# Editing a minibinder against a bacterial ferredoxin

The target is a bacterial ferredoxin: MTVSTKKKDSEKTFQVKVIEHQNPNNPKVLSVLEGTTILEAMQENAIHLQHNCGGVCACSTCHVIIKEGMENLPEMTDEEEEQLDEAVGLTLTSRLGCQCKIYGDITVVIPDQSIYLGH

The starting minibinder is: QRRLSKKEYKALKRRMREIFKPIIRRILRENGINYSSFISLSKEQRKFYNYLQLIARLKIRLFLQKFLQ

Predicted complex (target, then binder):
């Protein structure tokens, strides 16, 4: 009898290095199951990432910047690209965290989210 | 240069993405890269794929800048 059922047949995990805008010199390193989205990874590890639409690709508030490991994320869909155009501080390596399933190690920057907090 | 509305800008960007999609797919196939198996790609192949996507996005952005000025 097992106490936990968190492990599966394919329990491949990856390291996700998170650099937050407000604390860039104190990055966090997460261990994340293959296929987990960046948004899910933040939620599971109590890191705040805004998601005003609830993670359904209807907003741009889960905007993240991929510093390393873009090759470990899937191709951006047309839906993601359209929503991403609304992101403040858009870069060439910007993605929406709710759309990025993780298939390898990445380094992710969470940009300044203060504009999304109701002011 | 004529300014585009947000809706016109998004529609034009979408059309340009549709133009680049078959071009990128052809380049991938001619270089032995099958996107449908992303996990099976080598790191070099994934970087090449991402490079092509980045180039396409840059070309589209540069083209669309004419309609913002």
């Amino acid at each position: 009898m097992t106490v936990s059922t968190k492990k599966k047949d394919s329990e491949k995990t990856f390291q996700v290095k998170v650099i937050e805008h407000q604390n860039p010199n104190n990055p966090k390193v997460l261990s994340v199951l293959e296929g987990t989205t960046i948004l899910e990874a933040m939620q599971e590890n109590a890191i705040h990432l805004q998601h005003n639409c609830g993670g359904v690709c209807a907003c741009s508030t889960c905007h993240v910047i991929i510093k390393e490991g873009m090759e470990n994320l899937p191709e951006m869909t047309d839906e993601e690209e359209e929503q991403l155009d609304e992101a403040v501080g858009l870069t060439l390596t910007s993605r929406l965290g709710c759309q990025c399933k993780i298939y390898g190690d990445i380094t992710v920057v969470i940009p300044d989210q203060s504009i999304y907090l109701g002011h | 240069q004529r300014r585009l509305s947000k809706k016109e800008y998004k529609a034009l960007k979408r059309r340009m993405r549709e133009i680049f999609k078959p071009i990128i797919r052809r380049i991938l196939r001619e270089n032995g890269i099958n996107y449908s198996s992303f996990i099976s790609l080598s790191k070099e192949q994934r970087k090449f794929y991402n490079y092509l996507q980045l180039i396409a996005r840059l070309k589209i952005r540069l083209f669309l800048q004419k309609f913002l000025q």

All structures and binding effects here come from computation, and none has been measured.

## K21Q+Y49L+L54S+L58M

Does K21Q+Y49L+L54S+L58M make a better or a worse binder? A far worse one, by prediction, so the starting design remains the current lead.

In the binder, K21 on helix 1 forms a salt bridge with target D78. On helix 2, Y49 hydrogen-bonds to target E75, while L54 and L58 rest against target L92. The mutant cannot be placed reliably on the target. Losing a charge, a hydroxyl and some nonpolar surface together may be too much, but no single edit can be blamed.

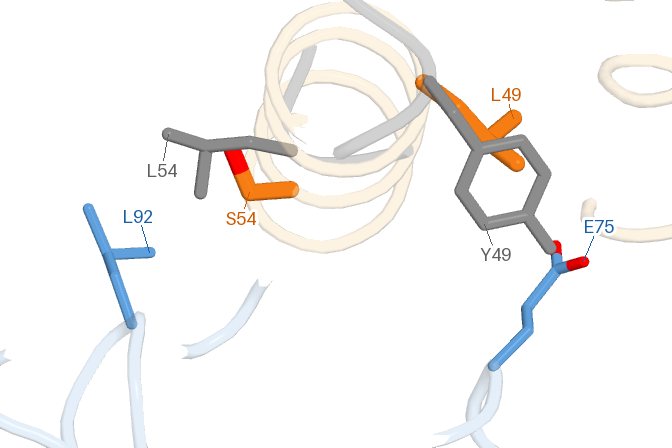
Y49L and L54S beside target E75 and L92, with old side chains in gray, new ones in orange and target residues in blue. Dashes in these pictures mark polar contacts in a single prediction; the text counts only contacts that most of the models share.

## F38Y

How does F38Y alter recognition of the target? Predicted recognition improves, and this mutant becomes the current lead.

In the binder's loop, F38 lies against target E71, N72, L73 and Y103. Tyrosine instead meets P74 and E75 and hydrogen-bonds to the backbone of L73. The added hydroxyl probably anchors the ring, outweighing the loss of contact between binder I39 and target Y103.

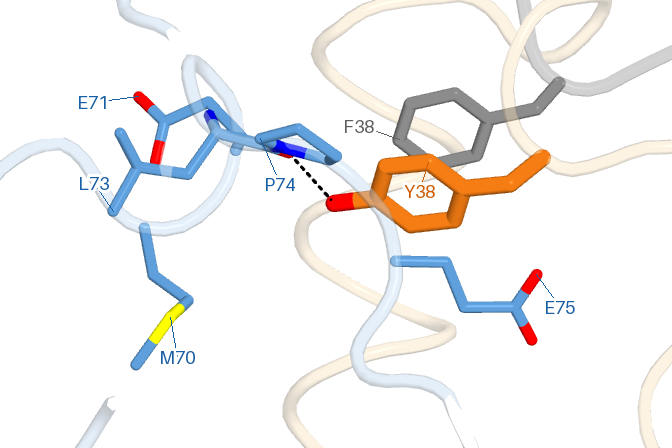
F38Y near target L73, P74 and E75, with the old binder laid onto the new pose.

## L54F

Would you expect L54F to help the binder engage the target? No, modelled engagement seems unaffected, and the edit is dropped.

The larger ring keeps leucine's contact with target L92 and also reaches T93. There appears to be room here, but little reward for filling it.

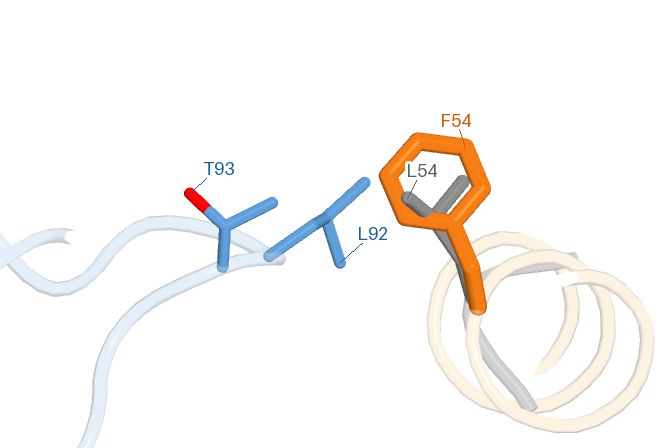
L54F beside target L92 and T93.

## L58H

Suppose someone claims that L58H beats the current lead: do you agree? The prediction disagrees; they are about equal, and L58 stays.

Histidine touches target L92 just as leucine does, which suggests that this contact tolerates some polarity.

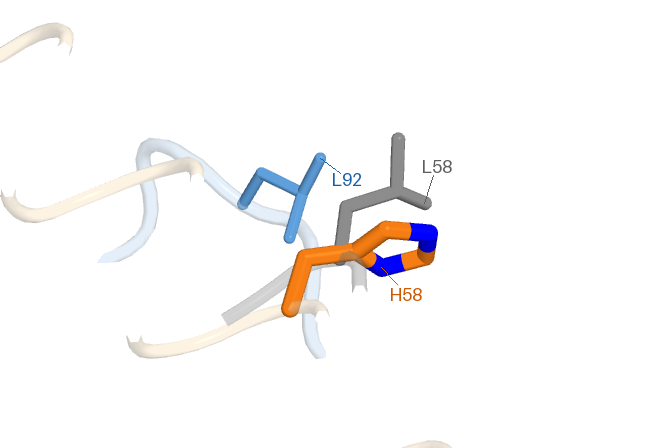
L58H beside target L92.

## K10R+K21M+Y38H+R61L

Does K10R+K21M+Y38H+R61L make the binder stick better? No, predicted binding is far worse, and the edits are discarded.

No dependable complex emerges. In the current lead, K10 pairs with target E86, K21 pairs with D78, Y38 bonds to the L73 backbone, and R61 on helix 2 grazes L90, T91 and L92. Arginine preserves the charge at 10, so removing the charge at 21 and the hydroxyl at 38 are likelier causes, though neither is isolated.

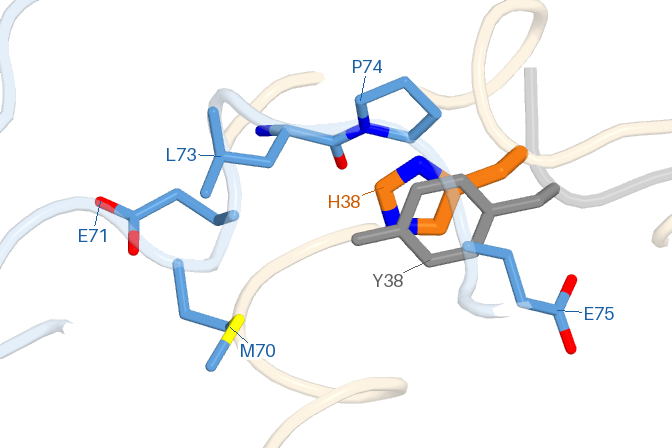
Y38H near target L73, P74 and E75.

## Y35N

Does Y35N reduce affinity? No, computed affinity stays about the same, and the current lead stands.

The binder's loop residue Y35 hydrogen-bonds to target E75, whereas the shorter asparagine makes no lasting contact. That bond seems dispensable, perhaps because E75 has other partners.

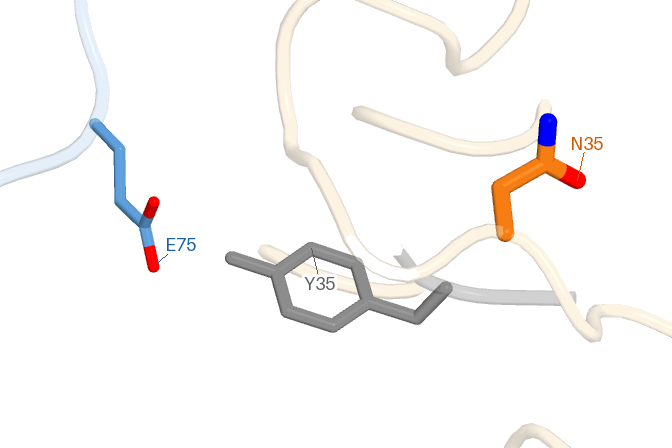
Y35N beside target E75.

## K6A+E18K+Y38E+R57L

Is K6A+E18K+Y38E+R57L a better or a worse binder? It is predicted to be far worse and is set aside.

In the current lead, K6 brushes target E86, E18 sits near the like-charged D78, Y38 holds the L73 backbone, and R57 on helix 2 contacts M76 and pairs with E81. The mutant's position is uncertain. Any relief from E18K may be swamped by the lost arginine and by a carboxylate at 38 near target E75.

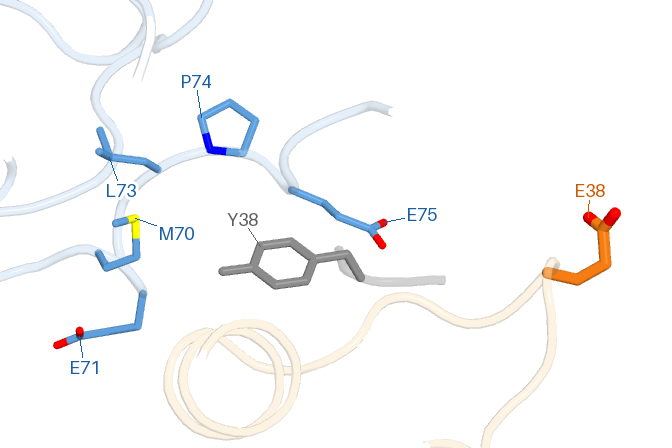
Y38E near target L73, P74 and E75, with the mutant laid onto the earlier pose.

## L58K

What does L58K do to recognition? Predicted recognition is essentially unchanged, so leucine is retained.

Lysine still lies against target L92, presumably through the hydrocarbon part of its side chain. As with histidine, the contact survives a more polar residue.

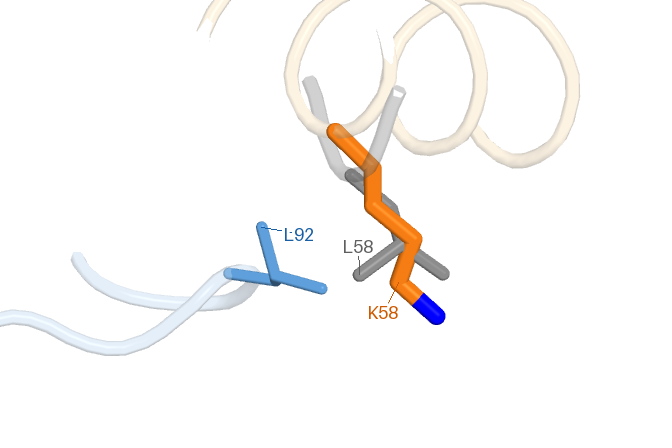
L58K beside target L92.

## E18K+K21R+N50V+L54Q

Should E18K+K21R+N50V+L54Q help engagement? No, it seems unaffected in the model, and none of these edits is kept.

K18 removes the like-charge encounter with target D78 but finds no partner, while R21 preserves the salt bridge to D78. On helix 2, V50 settles against M70, which N50 only skims. Q54 loosens the contact with L92. Gains and losses may cancel, or all may be small.

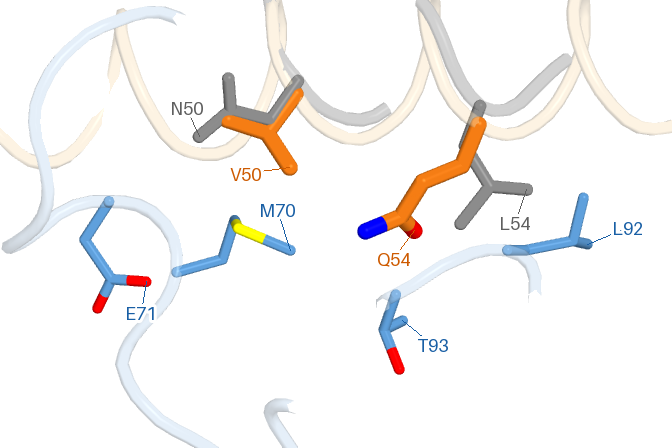
L54Q and N50V near target M70, E71, L92 and T93.

## A56R

Would you agree that A56R outdoes the current lead? The prediction agrees: it binds better and takes over as the current lead.

A56, on helix 2, has no persistent contact with the target. Arginine reaches across to form a salt bridge with target E81, a plausible source of the gain on this acidic surface. Its neighbour R57 also shifts, giving up M76 and hydrogen-bonding to the backbone of L92.

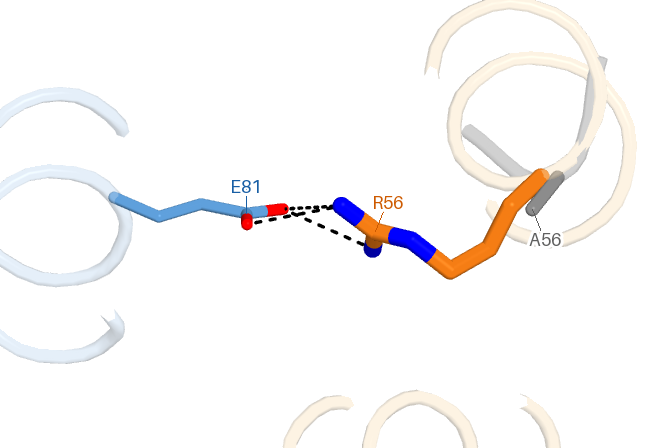
A56R beside target E81.

## K21R+R46Y+R56Y+R61Y

Does K21R+R46Y+R56Y+R61Y tighten binding? No, modelled binding is far worse, and the current lead is unchanged.

There is no trustworthy arrangement to inspect. Beforehand, K21 pairs with target D78, R46 on helix 2 bonds to the E71 backbone, R56 pairs with E81, and R61 rests on L92. Exchanging three arginines for tyrosines strips positive charge from a face that meets many carboxylates, which may explain the loss.

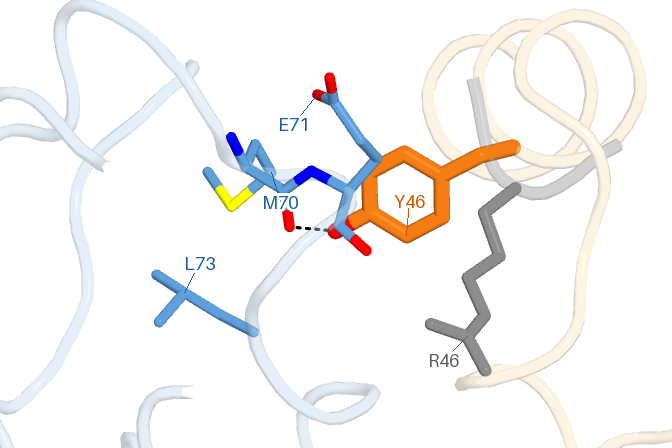
R46Y near target M70, E71 and L73.

## Y9R+Y51K+L54I+L68P

Does Y9R+Y51K+L54I+L68P reduce affinity? No, it raises predicted affinity, and all four edits pass into the current lead.

The contacts do not explain this. Binder positions 9 (helix 1), 51 (helix 2) and 68 (the tail) stay clear of the target before and after, and I54 touches target L92 as leucine did. Binder K10 even loses its salt bridge to E86, and R17 its contacts with E81 and D85. Extra positive charge might help from a distance, but no edit can take individual credit.

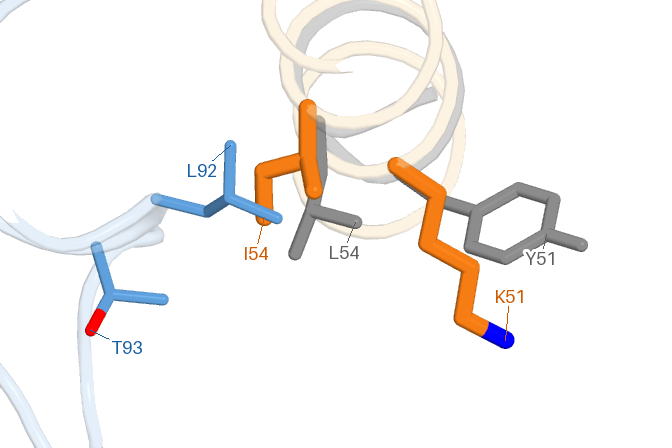
L54I and Y51K, with target L92 and T93.

## N50V

Does N50V alone give a better or a worse binder? A far worse one is predicted, so N50 stays.

N50 now sits against target M70, and the valine mutant has no well-defined placement. Yet the same edit was tolerated alongside three others in an earlier design. Its effect apparently depends on the surrounding sequence, for reasons the contacts leave open.

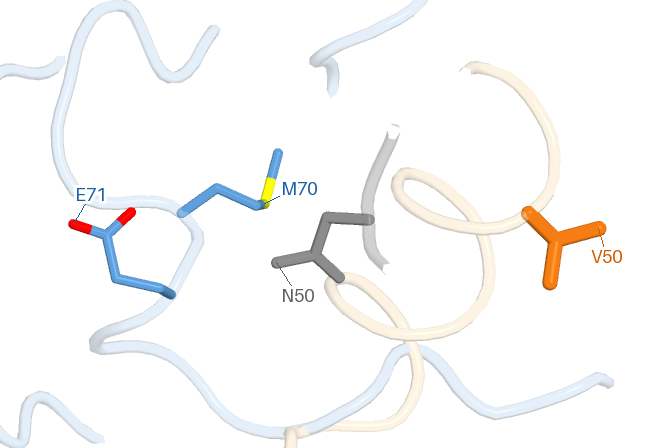
N50V near target M70 and E71, with the mutant laid onto the earlier pose.

## Y38D+K43L+R56W+R61K

How does Y38D+K43L+R56W+R61K affect recognition? Computed recognition worsens sharply, and the mutant is abandoned.

The edits remove the groups that bond Y38 to the target's L73 backbone, K43 (helix 2) to N72, and R56 to E81; R61 has only glancing contacts. The model settles on no convincing complex. Losing both earlier additions, Y38 and R56, while bringing an acid near E75 is a plausible cause.

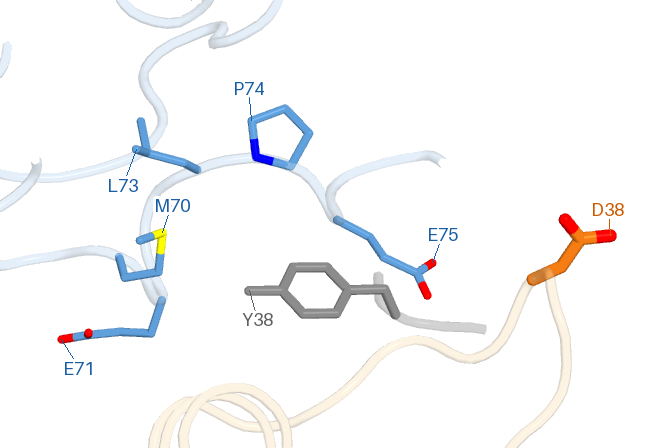
Y38D near target L73, P74 and E75, with the mutant laid onto the earlier pose.

## K43L

Would you expect K43L by itself to aid engagement? No, predicted engagement is much the same, and lysine is kept.

K43 lies against target E71 and hydrogen-bonds to N72, while leucine merely brushes both. Elsewhere, binder R17 regains contact with E81. K43L alone is therefore unlikely to account for the previous mutant's result.

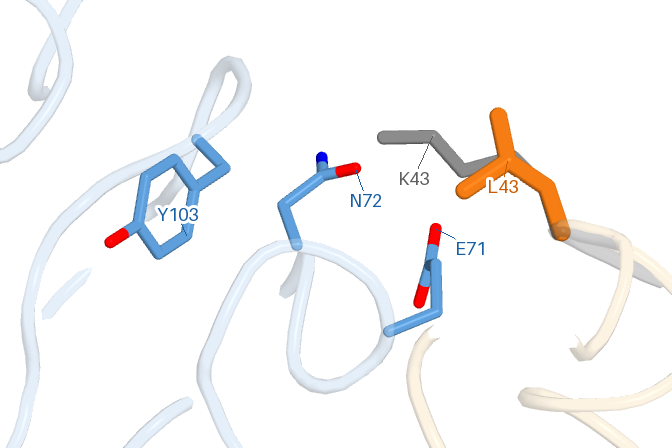
K43L near target E71, N72 and Y103.

## K66L

Do you accept the claim that K66L improves on the current lead? The prediction does not; they are about level, and K66 remains.

Near the end of helix 2, neither residue maintains a target contact. Losing this one remote charge seems to matter little.

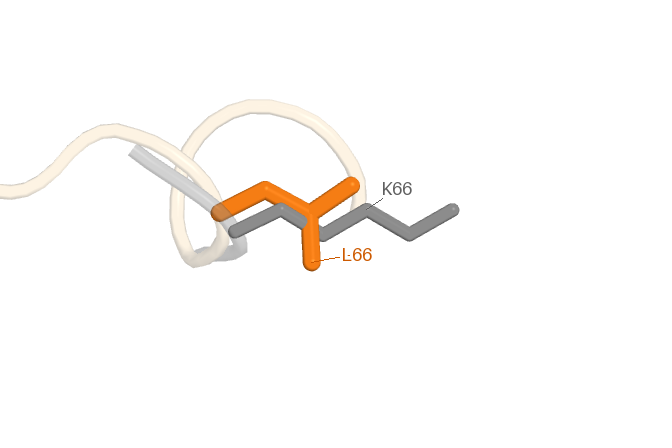
K66L, with no target residue close enough to be drawn.

## R61W

Does R61W make the binder hold on better? No, predicted binding stays roughly where it was, and the edit is not adopted.

R61 only skirts target L90, T91 and L92, and tryptophan establishes no contact there. Binder R57 gains a salt bridge with E81, without evident net benefit.

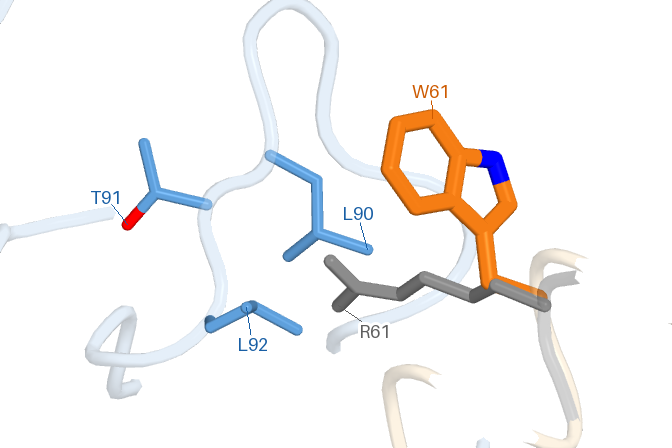
R61W near target L90, T91 and L92.

## R61F

Does R61F lower affinity? No, it leaves computed affinity about as it is, and arginine stays.

Like tryptophan, phenylalanine fails to take hold where arginine grazes target L90 to L92. Position 61 seems too peripheral for a ring to help.

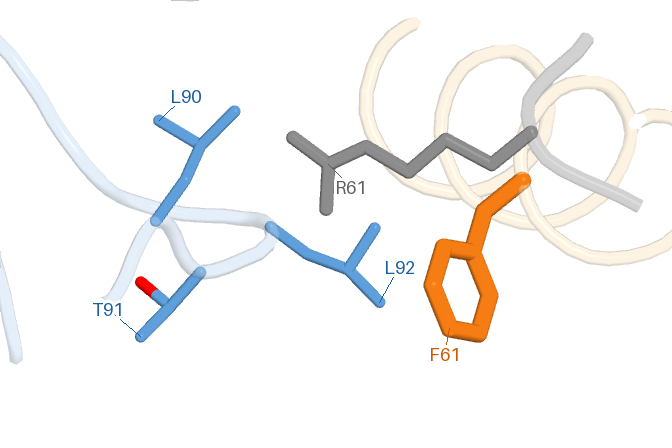
R61F near target L90, T91 and L92.

## K21R

Is K21R on its own a better or a worse binder? Neither; it is predicted to be comparable, so K21 is retained.

Both side chains form a salt bridge with target D78, suggesting that either positive group serves.

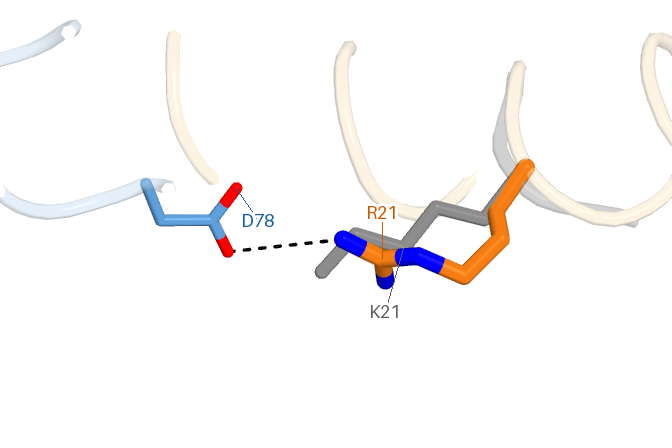
K21R beside target D78.

## What the predictions favor

The best design carries Y9R+F38Y+Y51K+L54I+A56R+L68P. It is predicted to bind far better than the starting design, with a confidently modelled interface.

Its sequence is: QRRLSKKERKALKRRMREIFKPIIRRILRENGINYSSYISLSKEQRKFYNKLQIIRRLKIRLFLQKFPQ

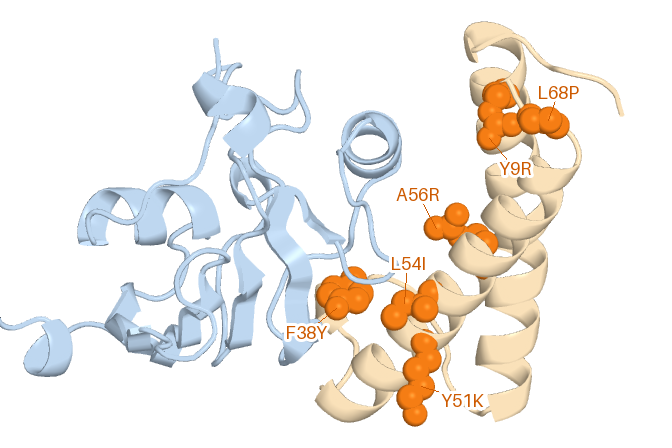
The final complex, with the target in pale blue, the binder in pale orange and side chains that differ from the start as orange spheres.

The predictions favor a positively charged face against the target's acidic helical residues. Binder K6 pairs with E86, K13 with D85, R14 and R17 with E82, K21 (or arginine) with D78, and R56 with E81.

Along the target's loops, they favor tyrosine at binder position 38, bonded to the L73 backbone. R46 bonds to the E71 backbone, Y49 to E75 and R57 to the L92 backbone, while N50 meets M70. Y38 and R56 are the two gains traced to single edits.

Binder positions 54 and 58 cover target L92 and accept varied side chains, though leucine or isoleucine suffices. Positions 35, 43, 61 and 66 tolerate the single edits tried, without benefit.

The predictions argue against N50V in the final sequence. They also counsel against acids at 38 and against removing several positive charges or hydrogen-bonding groups at once, although that evidence comes only from combined edits.